A nanobody against a YlxR domain-containing protein: side chains at the interface

The target is a YlxR domain-containing protein from Thermodesulfobacteriota, and the sequence used may be a single domain of it. The binder is a nanobody, a single antibody domain that meets its target mainly through three loops, CDR1, CDR2 and CDR3. Residues are numbered sequentially along each chain as shown, not by an antibody scheme.

Target sequence: MSKQIHRPQRSCVACRRSADQDELIRYVVAPDGRLVVDYQHKLPGRGAYTCFNRECITRAVQRRAFVRSMKNAQIDVDIESLIGELRQQVEIRILNLIGMARKAGLVASGSQMVLATLKKPAEIAMVLLSSDVTQNVGSKVRQQTARACIPLIECFDKATLGRALGLSERSVMAVTKSPLAQTLNHELQRYRDVMGEF

Starting binder sequence: QVQLQESGGGLVQAGGSLRLSCAASGNIARANSVGWYRQAPGKEREFVAGIANLGFTNYADSVKGRFTISRDNAKNTVYLQMNSLKPEDTAVYYCAVRYTISLYGRSEYDYWGQGTQVTVSS

The predicted pose of the binder on its target:
Amino acid sequence: MSKQIHRPQRSCVACRRSADQDELIRYVVAPDGRLVVDYQHKLPGRGAYTCFNRECITRAVQRRAFVRSMKNAQIDVDIESLIGELRQQVEIRILNLIGMARKAGLVASGSQMVLATLKKPAEIAMVLLSSDVTQNVGSKVRQQTARACIPLIECFDKATLGRALGLSERSVMAVTKSPLAQTLNHELQRYRDVMGEF
Amino acid sequence: QVQLQESGGGLVQAGGSLRLSCAASGNIARANSVGWYRQAPGKEREFVAGIANLGFTNYADSVKGRFTISRDNAKNTVYLQMNSLKPEDTAVYYCAVRYTISLYGRSEYDYWGQGTQVTVSS
């Protein structure tokens, strides 16, 4: 008898695509009547769900799909407010994962260290580069990662990256291949799918 | 470092199909995104289709429902299946790969192919 894995299935209220609920964005109504994002699926109450993309979120608001799904005519929600709330929750998750990667010994940081690490590109999952990196360092890192076919993600500023690592400002870091790096990559790509250009 | 070579273009009648291939010399499985662009004479190069690291796809409105992007990481190749072709799809088609993305803005593609001509006759 094959094992039947039962995972709660939910449908996106905008496009009706069915998926495991942990693959969708969850929303709940707070006690004050506001619709709030529950990215980590921790809040009590009836949930509504959308796909992780701006089109489905926008459509759900425009067509009042949350009102119908949650049977609550008092729901009045702003698209940009939901997107901003989602952005913040995903960013917190990403920064926590960066900290965990540091604690697990999976991070090399600083330009000289990262460039040296790029000499063994097969072990590197990705490189993160701050938005405020100097042009000289940024150019070298972009060139080396592209040559080595290593994913490079420009994100945060150097103060934020340093804080996530428990260090002073860092403009660049490399993450070693690992299950944690896979989780981090997943969250970064989700962020881009909602907030950024494809 | 990475070289991209398109193939599969040609002349086809309206309503027909073509499948474009893009073979890469570098590891495209690790790329943040791979995409197809096209350029008609006298026009700017325009986005056609893209496939991201986790498999999410995006299409220009003009090709949605007719074109499908896919990739085969074992063969290090990206495909564009083009169905229900129209004369306005006539263009040189380019594949492109980027290993750099930005969470806050646009990112440029690192490598481009030389292009393959697709001509759709009425």
């Amino acid at each position: 008898m094959s094992k039947q894995i039962h995972r709660p299935q939910r449908s996106c209220v905008a496009c009706r695509r069915s998926a495991d609920q942990d693959e969708l964005i969850r929303y709940v109504v707070a006690p004050d009547g506001r619709l709030v994002v529950d990215y980590q699926h921790k809040l009590p109450g009836r949930g509504a769900y959308t796909c992780f993309n701006r089109e489905c979120i926008t459509r759900a608001v425009q067509r009042r799909a949350f009102v119908r799904s949650m049977k609550n005519a008092q729901i009045d929600v702003d698209i940009e407010s939901l997107i901003g709330e989602l952005r913040q929750q995903v960013e917190i998750r990403i920064l926590n994962l960066i900290g965990m990667a540091r604690k697990a010994g999976l991070v090399a940081s600083g330009s000289q260290m990262v460039l040296a690490t790029l000499k063994k590109p097969a072990e590197i999952a990705m490189v993160l580069l701050s938005s405020d990196v100097t042009q000289n360092v940024g150019s070298k890192v972009r060139q080396q990662t592209a040559r080595a076919c290593i994913p490079l993600i420009e994100c945060f500023d150097k103060a934020t990256l340093g804080r996530a690592l428990g260090l002073s400002e860092r403009s660049v870091m490399a993450v070693t291949k690992s299950p944690l790096a896979q989780t981090l990559n997943h969250e970064l790509q989700r962020y881009r799918d909602v907030m950024g250009e494809f | 470092q990475v070289q991209l070579q398109e193939s599969g273009g040609g002349l086809v009648q309206a309503g027909g199909s073509l499948r474009l291939s893009c073979a890469a010399s570098g590891n495209i499985a690790r790329a943040n995104s791979v995409g197809w662009y096209r350029q008609a004479p006298g026009k700017e190069r325009e986005f056609v289709a893209g496939i991201a690291n986790l498999g999410f796809t995006n299409y220009a409105d003009s090709v949605k429902g007719r074109f499908t992007i896919s990739r085969d990481n074992a063969k290090n190749t990206v495909y564009l299946q083009m169905n229900s072709l129209k004369p306005e799809d006539t263009a040189v088609y380019y594949c492109a790969v980027r290993y750099t993305i930005s969470l806050y803005g646009r990112s440029e593609y690192d490598y481009w192919g030389q292009g393959t001509q697709v001509t759709v006759s009425s």

Every structure and every binding outcome described here comes from computational prediction, and none has been measured in the laboratory.

In the predicted starting complex, CDR3 lies along the target strand Leu152 to Glu154. Binder residues Tyr99, Ile101 and Leu103 form backbone-to-backbone hydrogen bonds there, while their side chains cover target residues including Ile150, Ile153 and Cys155. Further along CDR3, Tyr104 rests against Cys155 and Phe156, and Tyr111 against Ala146. CDR1 reaches the target through Arg30 and Asn32. CDR2 sits over the target's last helix and C-terminal tail, where Asn53 bonds to Asn185, Leu54 covers His186 and Gln189, and both Ala52 and Asn58 touch Phe198. This starting binder is the first parent sequence.

The first step is alanine 52 to tyrosine, in CDR2. For the binder carrying this mutation, association with the target is predicted to be disfavored relative to the parent sequence, which is therefore retained. Ala52 makes a small contact with Phe198 of the target. Tyr52 keeps that contact and adds Arg192, so the interface looks larger, not poorer. The contacts do not explain the result; the bulk of the new ring may carry a cost that they do not show.

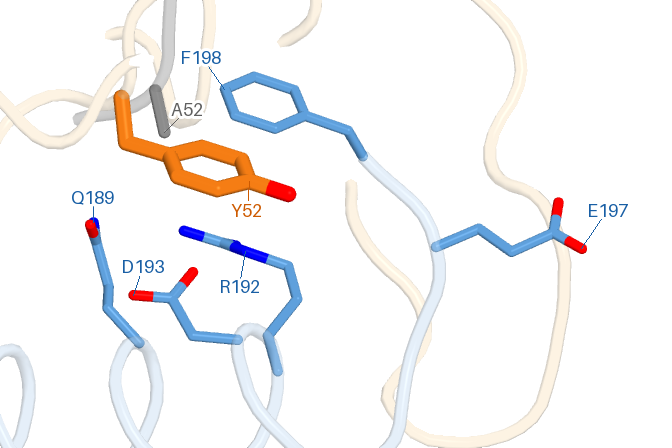
Alanine 52 to tyrosine in close-up, with the old side chain in gray, the new one in orange and target residues, among them Arg192 and Phe198, in blue. Each close-up shows one of several predicted models, with close polar atoms joined by dashes; a bond that most other predictions lack is treated as absent in the text.

The next step is serine 33 to valine, in CDR1. The model says this mutation greatly weakens the interface with the target, and the parent sequence stays. Ser33 comes only marginally close to Arg192 of the target. With Val33 the model cannot place the binder with confidence, so there are no new contacts to compare. One possible reason is that valine, being nonpolar, has nothing to offer a charged arginine.

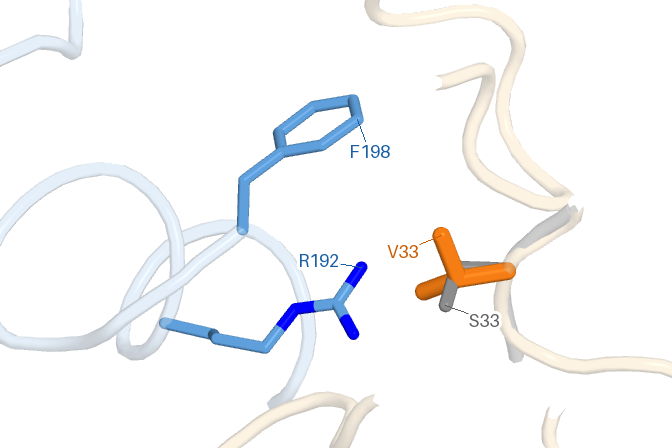
Serine 33 to valine, with the variant laid onto the earlier design's pose near target residues Arg192 and Phe198.

Isoleucine 101 to arginine follows, in the middle of CDR3. This variant shows strongly reduced binding in the prediction, and the parent sequence is unchanged. The side chain of Ile101 packs against Ile153 and Arg192 of the target, while its backbone bonds with Leu152 and Glu154. For Arg101 no reliable placement emerges. A charged side chain is probably a poor substitute for a greasy one next to Ile153.

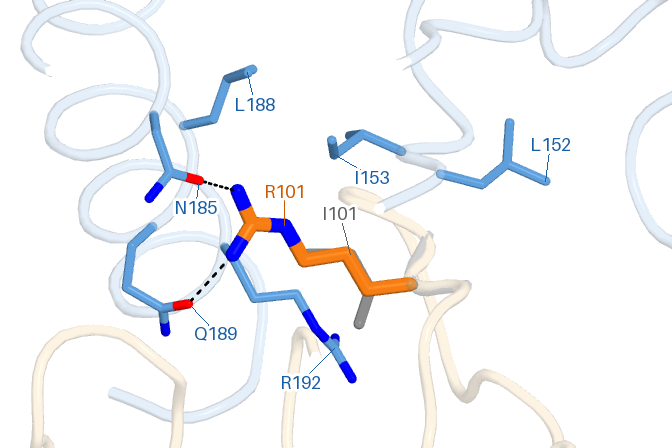
Isoleucine 101 to arginine, with target residues including Leu152, Ile153 and Arg192.

The mutation arginine 30 to threonine is in CDR1. What it does, basically, is boost binding, according to the prediction, and the threonine variant becomes the new parent sequence. Arg30 bonds to the backbone of Ile124 and lies over Ile150 and Pro151, but it also sits close to Lys177, another positive charge on the target. Thr30 gives up these contacts for a single hydrogen bond to the backbone of Cys149. Elsewhere, the binder's Phe56 now touches Phe198. Relief from the repulsion near Lys177 plausibly outweighs the lost contacts.

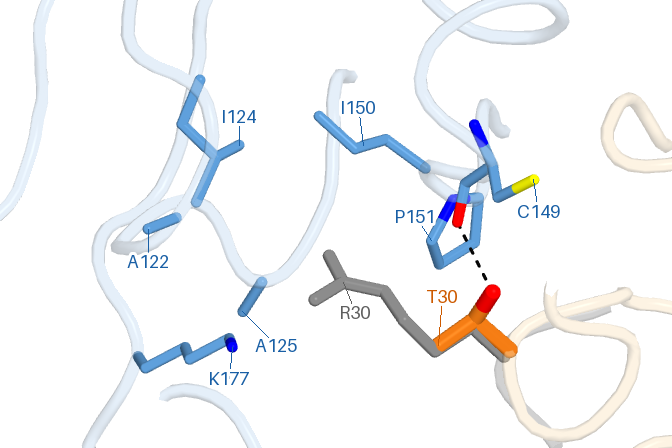
Arginine 30 to threonine, with target residues including Ile124, Cys149, Ile150, Pro151 and Lys177.

Tyrosine 109 to leucine comes next, late in CDR3. For the binder carrying it, association with the target is predicted to be strongly disfavored relative to the parent sequence, which is kept. Tyr109 has no lasting contact with the target, and Leu109 leaves the model without a trustworthy pose. Direct contacts therefore cannot account for the loss. The tyrosine may instead help CDR3 hold its shape, though the prediction does not establish this.

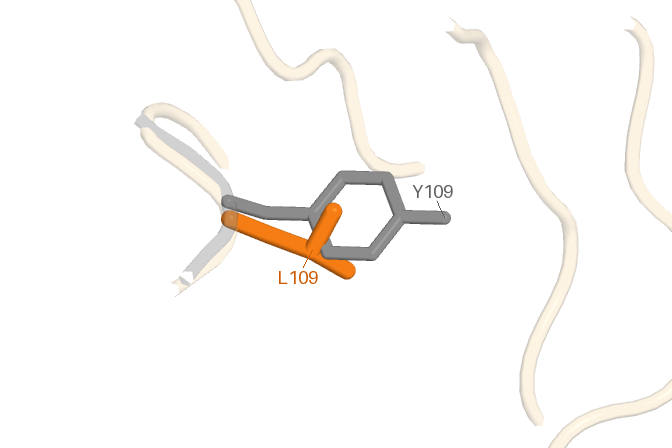
Tyrosine 109 to leucine, with the variant laid onto the earlier design's pose and no target residue close enough to be drawn.

The following step, tyrosine 99 to histidine, is near the start of CDR3. The model says the mutation severely weakens the interface with the target, and it is not carried forward. Tyr99 covers Ala146, Cys149 and Ile150 of the target, and its backbone bonds with that of Leu152. No dependable position is found for the histidine variant. Histidine is smaller and more polar than tyrosine, so it likely covers this largely nonpolar patch less well.

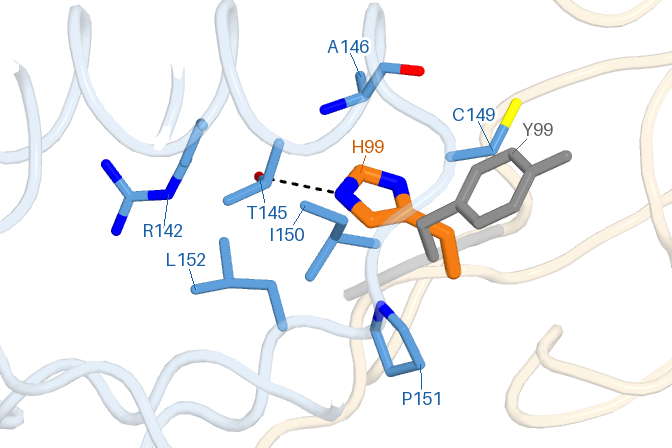
Tyrosine 99 to histidine, with target residues including Ala146, Cys149, Ile150 and Leu152.

Next to it, threonine 100 is mutated to glutamate. This variant shows much reduced binding in the prediction, and the parent sequence remains. Thr100 lies against Leu152 and Glu154 of the target. Once glutamate replaces it, the predicted complex is no longer well defined. A likely reason is repulsion, since the mutation brings a negative charge towards Glu154, which is itself negative.

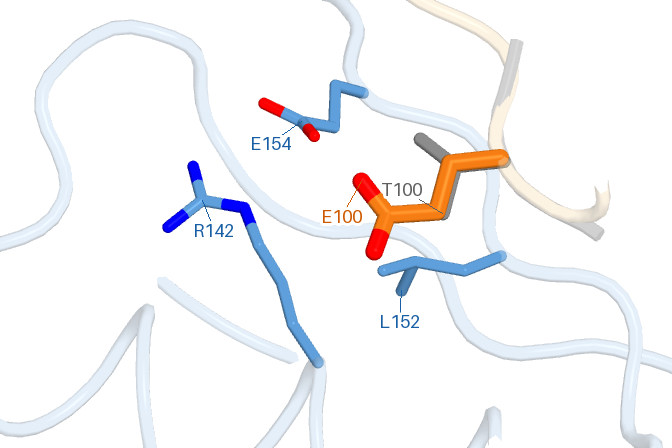
Threonine 100 to glutamate, with target residues Arg142, Leu152 and Glu154.

Serine 102 to aspartate is also in CDR3. What it does, basically, is reduce binding, again as a prediction, and the parent sequence stands. Ser102 is a small, neutral neighbor of Glu154 on the target. Asp102 places a like charge beside that glutamate, and the repulsion probably costs more than is returned by a new contact between the binder's Tyr104 and Tyr191.

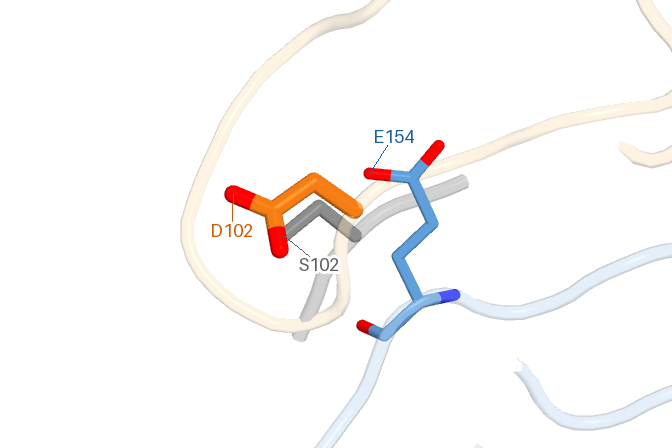
Serine 102 to aspartate, beside target residue Glu154.

The same position is then changed from serine 102 to glutamate. For the binder carrying this mutation, association with the target is predicted to be far less favorable than for the parent sequence, which is retained. Ser102 again starts out against Glu154, but this time no convincing pose is returned. Glutamate has the same charge as aspartate on a longer side chain, so repulsion from Glu154 is again the probable cause.

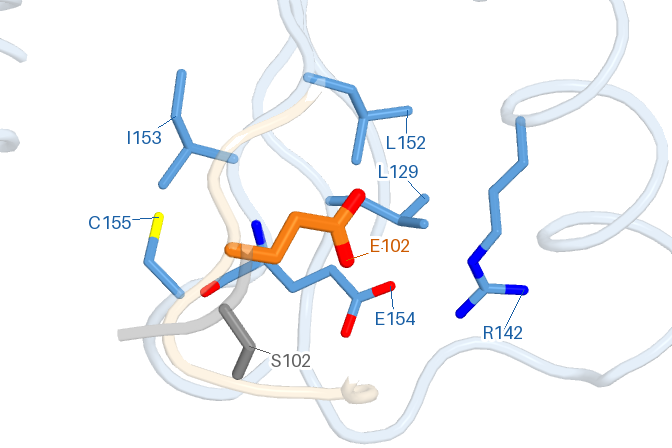
Serine 102 to glutamate, with the variant laid onto the earlier design's pose near target residues including Arg142, Leu152 and Glu154.

Leucine 103 to tryptophan comes next. The model says this mutation leaves the interface with the target essentially intact, and the leucine parent sequence is kept. Leu103 packs against Ile153, Cys155 and Tyr191 and shares a backbone bond with Glu154. Trp103 keeps the backbone bond and spreads over Ile94, Cys155, Phe156, Leu188 and Tyr191, though its contact with Ile153 is gone. Ser102 and Tyr104 of the binder also gain contacts with Glu154. Both side chains are large and nonpolar, which may be why this greasy pocket accepts either.

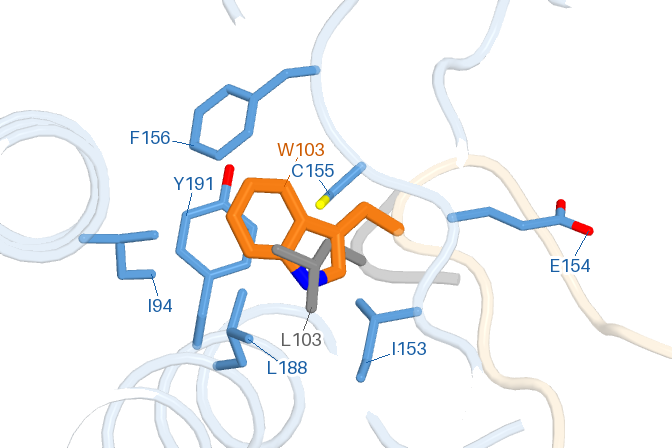
Leucine 103 to tryptophan, with target residues including Ile94, Ile153, Cys155, Phe156, Leu188 and Tyr191.

Serine 33 to aspartate returns to CDR1. This variant shows improved binding to the target in the prediction and becomes the new parent sequence. Ser33 has no steady partner in the preceding parent, whereas Asp33 forms a salt bridge with Arg192 of the target and touches Phe198. In CDR3, Leu103 gains a contact with Arg192, and Thr100 exchanges Glu154 for Arg142. The pairing of opposite charges is the likeliest source of the gain.

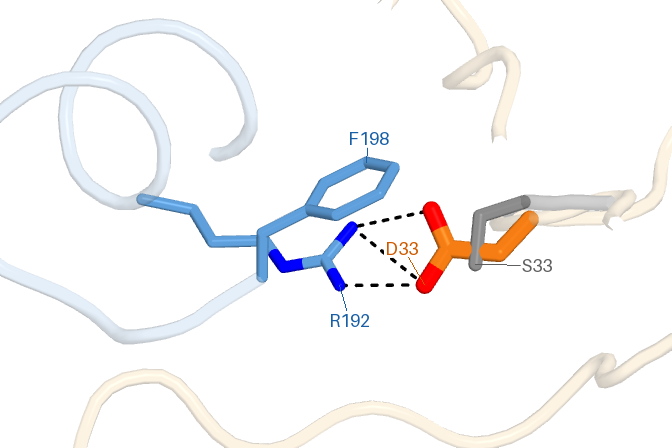
Serine 33 to aspartate, with target residues Arg192 and Phe198.

Tyrosine 104 to tryptophan is in CDR3. What it does, basically, is leave binding about as it was in the prediction, so the parent sequence does not change. Tyr104 lies over Ser131, Cys155 and Phe156 of the target, and its side chain bonds to the backbone of Phe156. Trp104 loses that hydrogen bond but keeps the packing and adds Glu154, which Thr100 also touches again. The broader aromatic contact may roughly compensate for the lost bond.

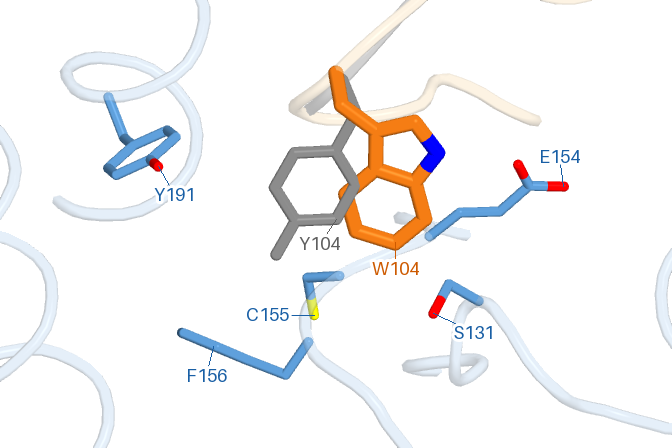
Tyrosine 104 to tryptophan, with target residues including Ser131, Glu154, Cys155 and Phe156.

Asparagine 58 to tyrosine is in CDR2. For the binder carrying it, association with the target is predicted to be favored over the parent sequence, which it replaces. Asn58 touches only Phe198. Tyr58 keeps this contact and adds a hydrogen bond to Asp193, while Thr100 recovers its contact with Glu154. Tyrosine probably suits the spot because it offers both an aromatic ring for Phe198 and a polar group for Asp193.

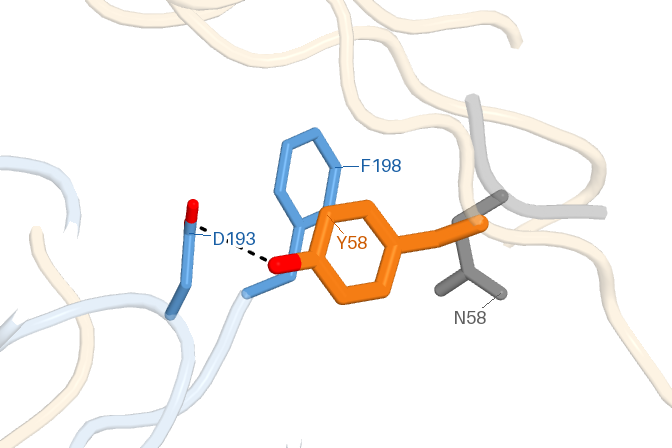
Asparagine 58 to tyrosine, with target residues Asp193 and Phe198.

Asparagine 53 to tyrosine is also in CDR2. The model says this mutation leaves the interface with the target about as strong as before, and the parent sequence is retained. Asn53 bonds to Asn185 and lies against Gln189; Tyr53 keeps only the Gln189 contact. Around it, Asp33 and Phe47 lose their contacts with Phe198, and Tyr58 loses its bond to Asp193. In return, Gln1 forms a backbone bond with Arg147, Leu54 reaches Arg190, and Phe56 touches Phe198. These gains and losses appear to balance.

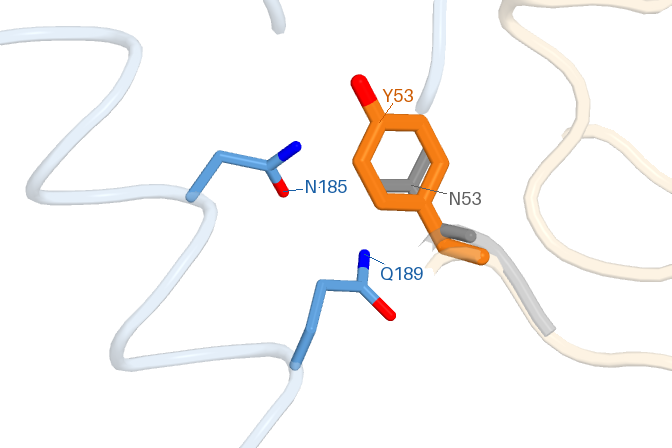
Asparagine 53 to tyrosine, with target residues Asn185 and Gln189.

Aspartate 110 to serine, near the end of CDR3, is the following step. The variant shows essentially unchanged binding to the target in the prediction, and the aspartate stays in the parent sequence. Asp110 rests against Ala146, a contact that nearly vanishes with Ser110. Tyr99 also loses Ile150 and Thr100 loses Glu154, while Ser102 gains a hydrogen bond to Glu154. The Asp110 contact probably contributes little.

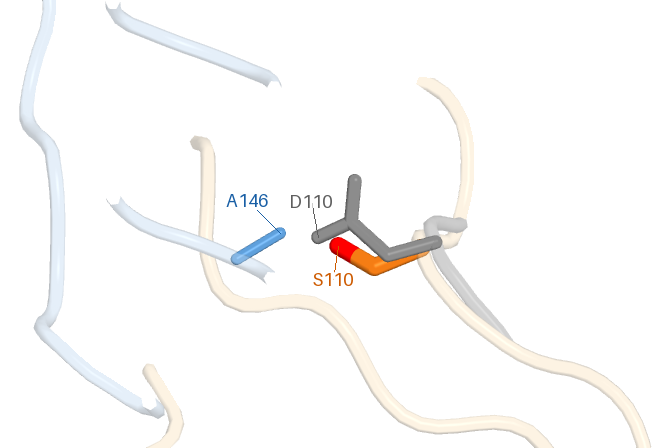
Aspartate 110 to serine, beside target residue Ala146.

Isoleucine 101 to aspartate revisits the center of CDR3. What it does, basically, is sharply reduce binding, as far as the prediction goes, and the parent sequence remains. Ile101 still packs against Ile153 and Arg192 and makes its backbone bonds with Leu152 and Glu154, but Asp101 gives no pose the model trusts. Arginine fails here too, so the trouble likely lies in losing a greasy side chain, whichever charge replaces it.

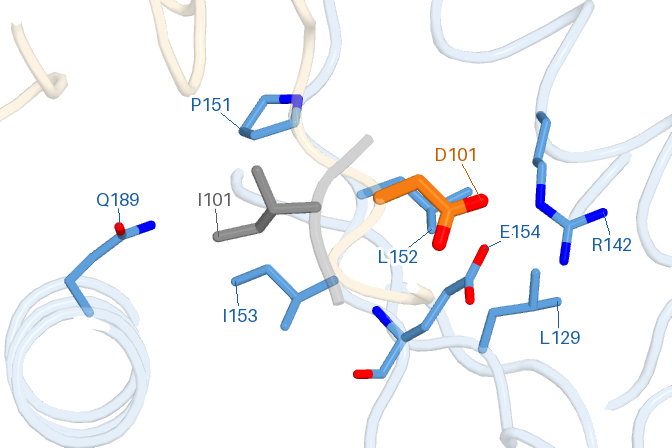
Isoleucine 101 to aspartate, with the variant laid onto the earlier design's pose near target residues including Leu152, Ile153 and Glu154.

Arginine 98 to histidine is at the start of CDR3. For the binder carrying it, association with the target is predicted to be heavily disfavored relative to the parent sequence, which is kept. Arg98 sits near Arg192, a like charge, and His98 has no lasting contact. Asp33 loses Phe198, Ser102 loses Glu154 and Tyr104 loses Ser131, though Tyr104 gains Tyr191. Moving a positive charge away from Arg192 would be expected to help, so the contacts leave the size of this loss unexplained.

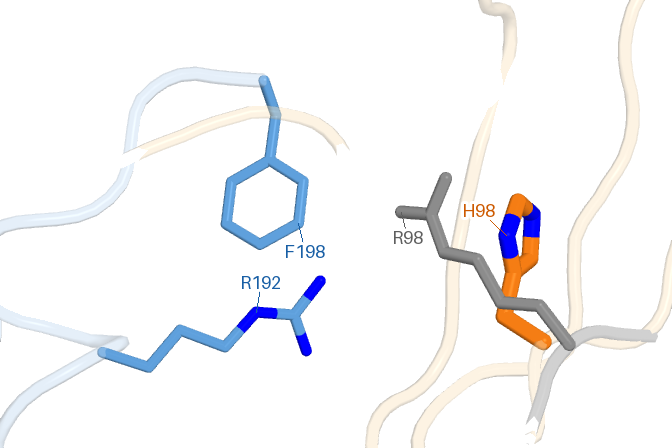
Arginine 98 to histidine, with target residues Arg192 and Phe198.

Aspartate 110 to tryptophan changes a position already seen. The model says the mutation greatly weakens the interface with the target, and it is not adopted. Asp110 rests against Ala146, whereas Trp110 only grazes Ala146 and Cys149. Asp33 and Phe47 lose Phe198, and Tyr58 loses Asp193. Serine is tolerated here despite losing most of the same Ala146 contact, so the size of tryptophan is the more probable problem.

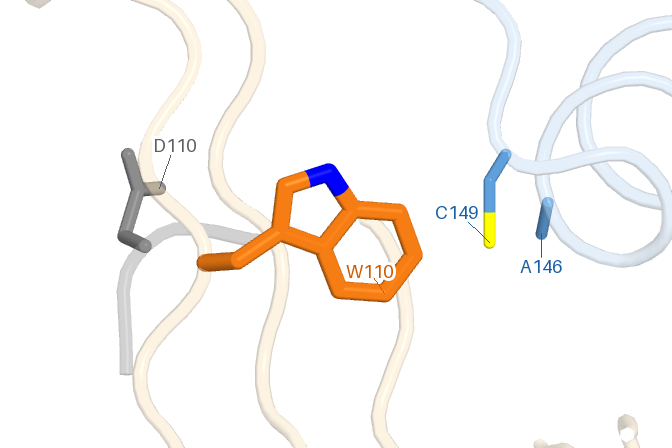
Aspartate 110 to tryptophan, with the old binder laid onto the new pose near target residues Ala146 and Cys149.

The best design overall is thus the parent sequence established by asparagine 58 to tyrosine, which also carries arginine 30 to threonine and serine 33 to aspartate. It is predicted to bind far better than the starting binder, and its modelled interface is confident.

Final binder sequence: QVQLQESGGGLVQAGGSLRLSCAASGNIATANDVGWYRQAPGKEREFVAGIANLGFTYYADSVKGRFTISRDNAKNTVYLQMNSLKPEDTAVYYCAVRYTISLYGRSEYDYWGQGTQVTVSS

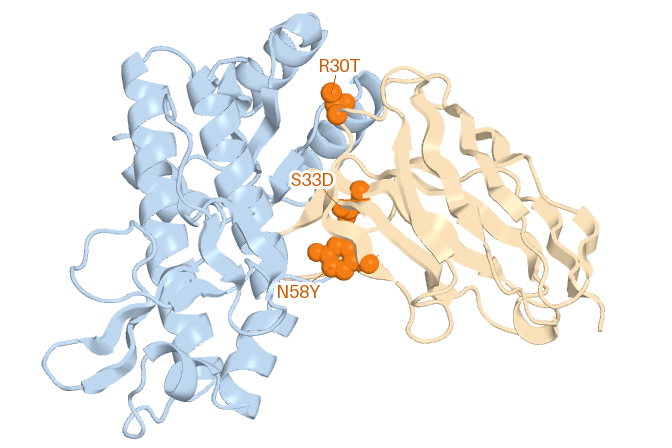
The whole final complex, with the target in pale blue, the binder in pale orange and the side chains that differ from the start as orange spheres.

Taken together, the predictions favor a binder whose CDR3 lies along the strand Leu152 to Glu154 and keeps its middle greasy. Position 101 calls for a nonpolar side chain such as isoleucine, since both charges tried there fail. Position 103 accepts leucine or tryptophan, and position 104 tyrosine or tryptophan. Tyrosine is preferred to histidine at position 99. Near Glu154, positions 100 and 102 should avoid negative charge; threonine and serine serve there.

Around the target's last helix and tail, the predictions favor an acid at position 33 to pair with Arg192, and a tyrosine at position 58 to meet Asp193 and Phe198. At position 30, a small polar threonine is preferred to an arginine close to Lys177. Extra contact is no guarantee of a gain: tyrosine at position 52 touches more of the target than alanine, yet is predicted to bind less well. Position 53 tolerates asparagine or tyrosine, and position 110 aspartate or serine but not tryptophan. Arg98 and Tyr109 are best left alone, although their contacts do not show why.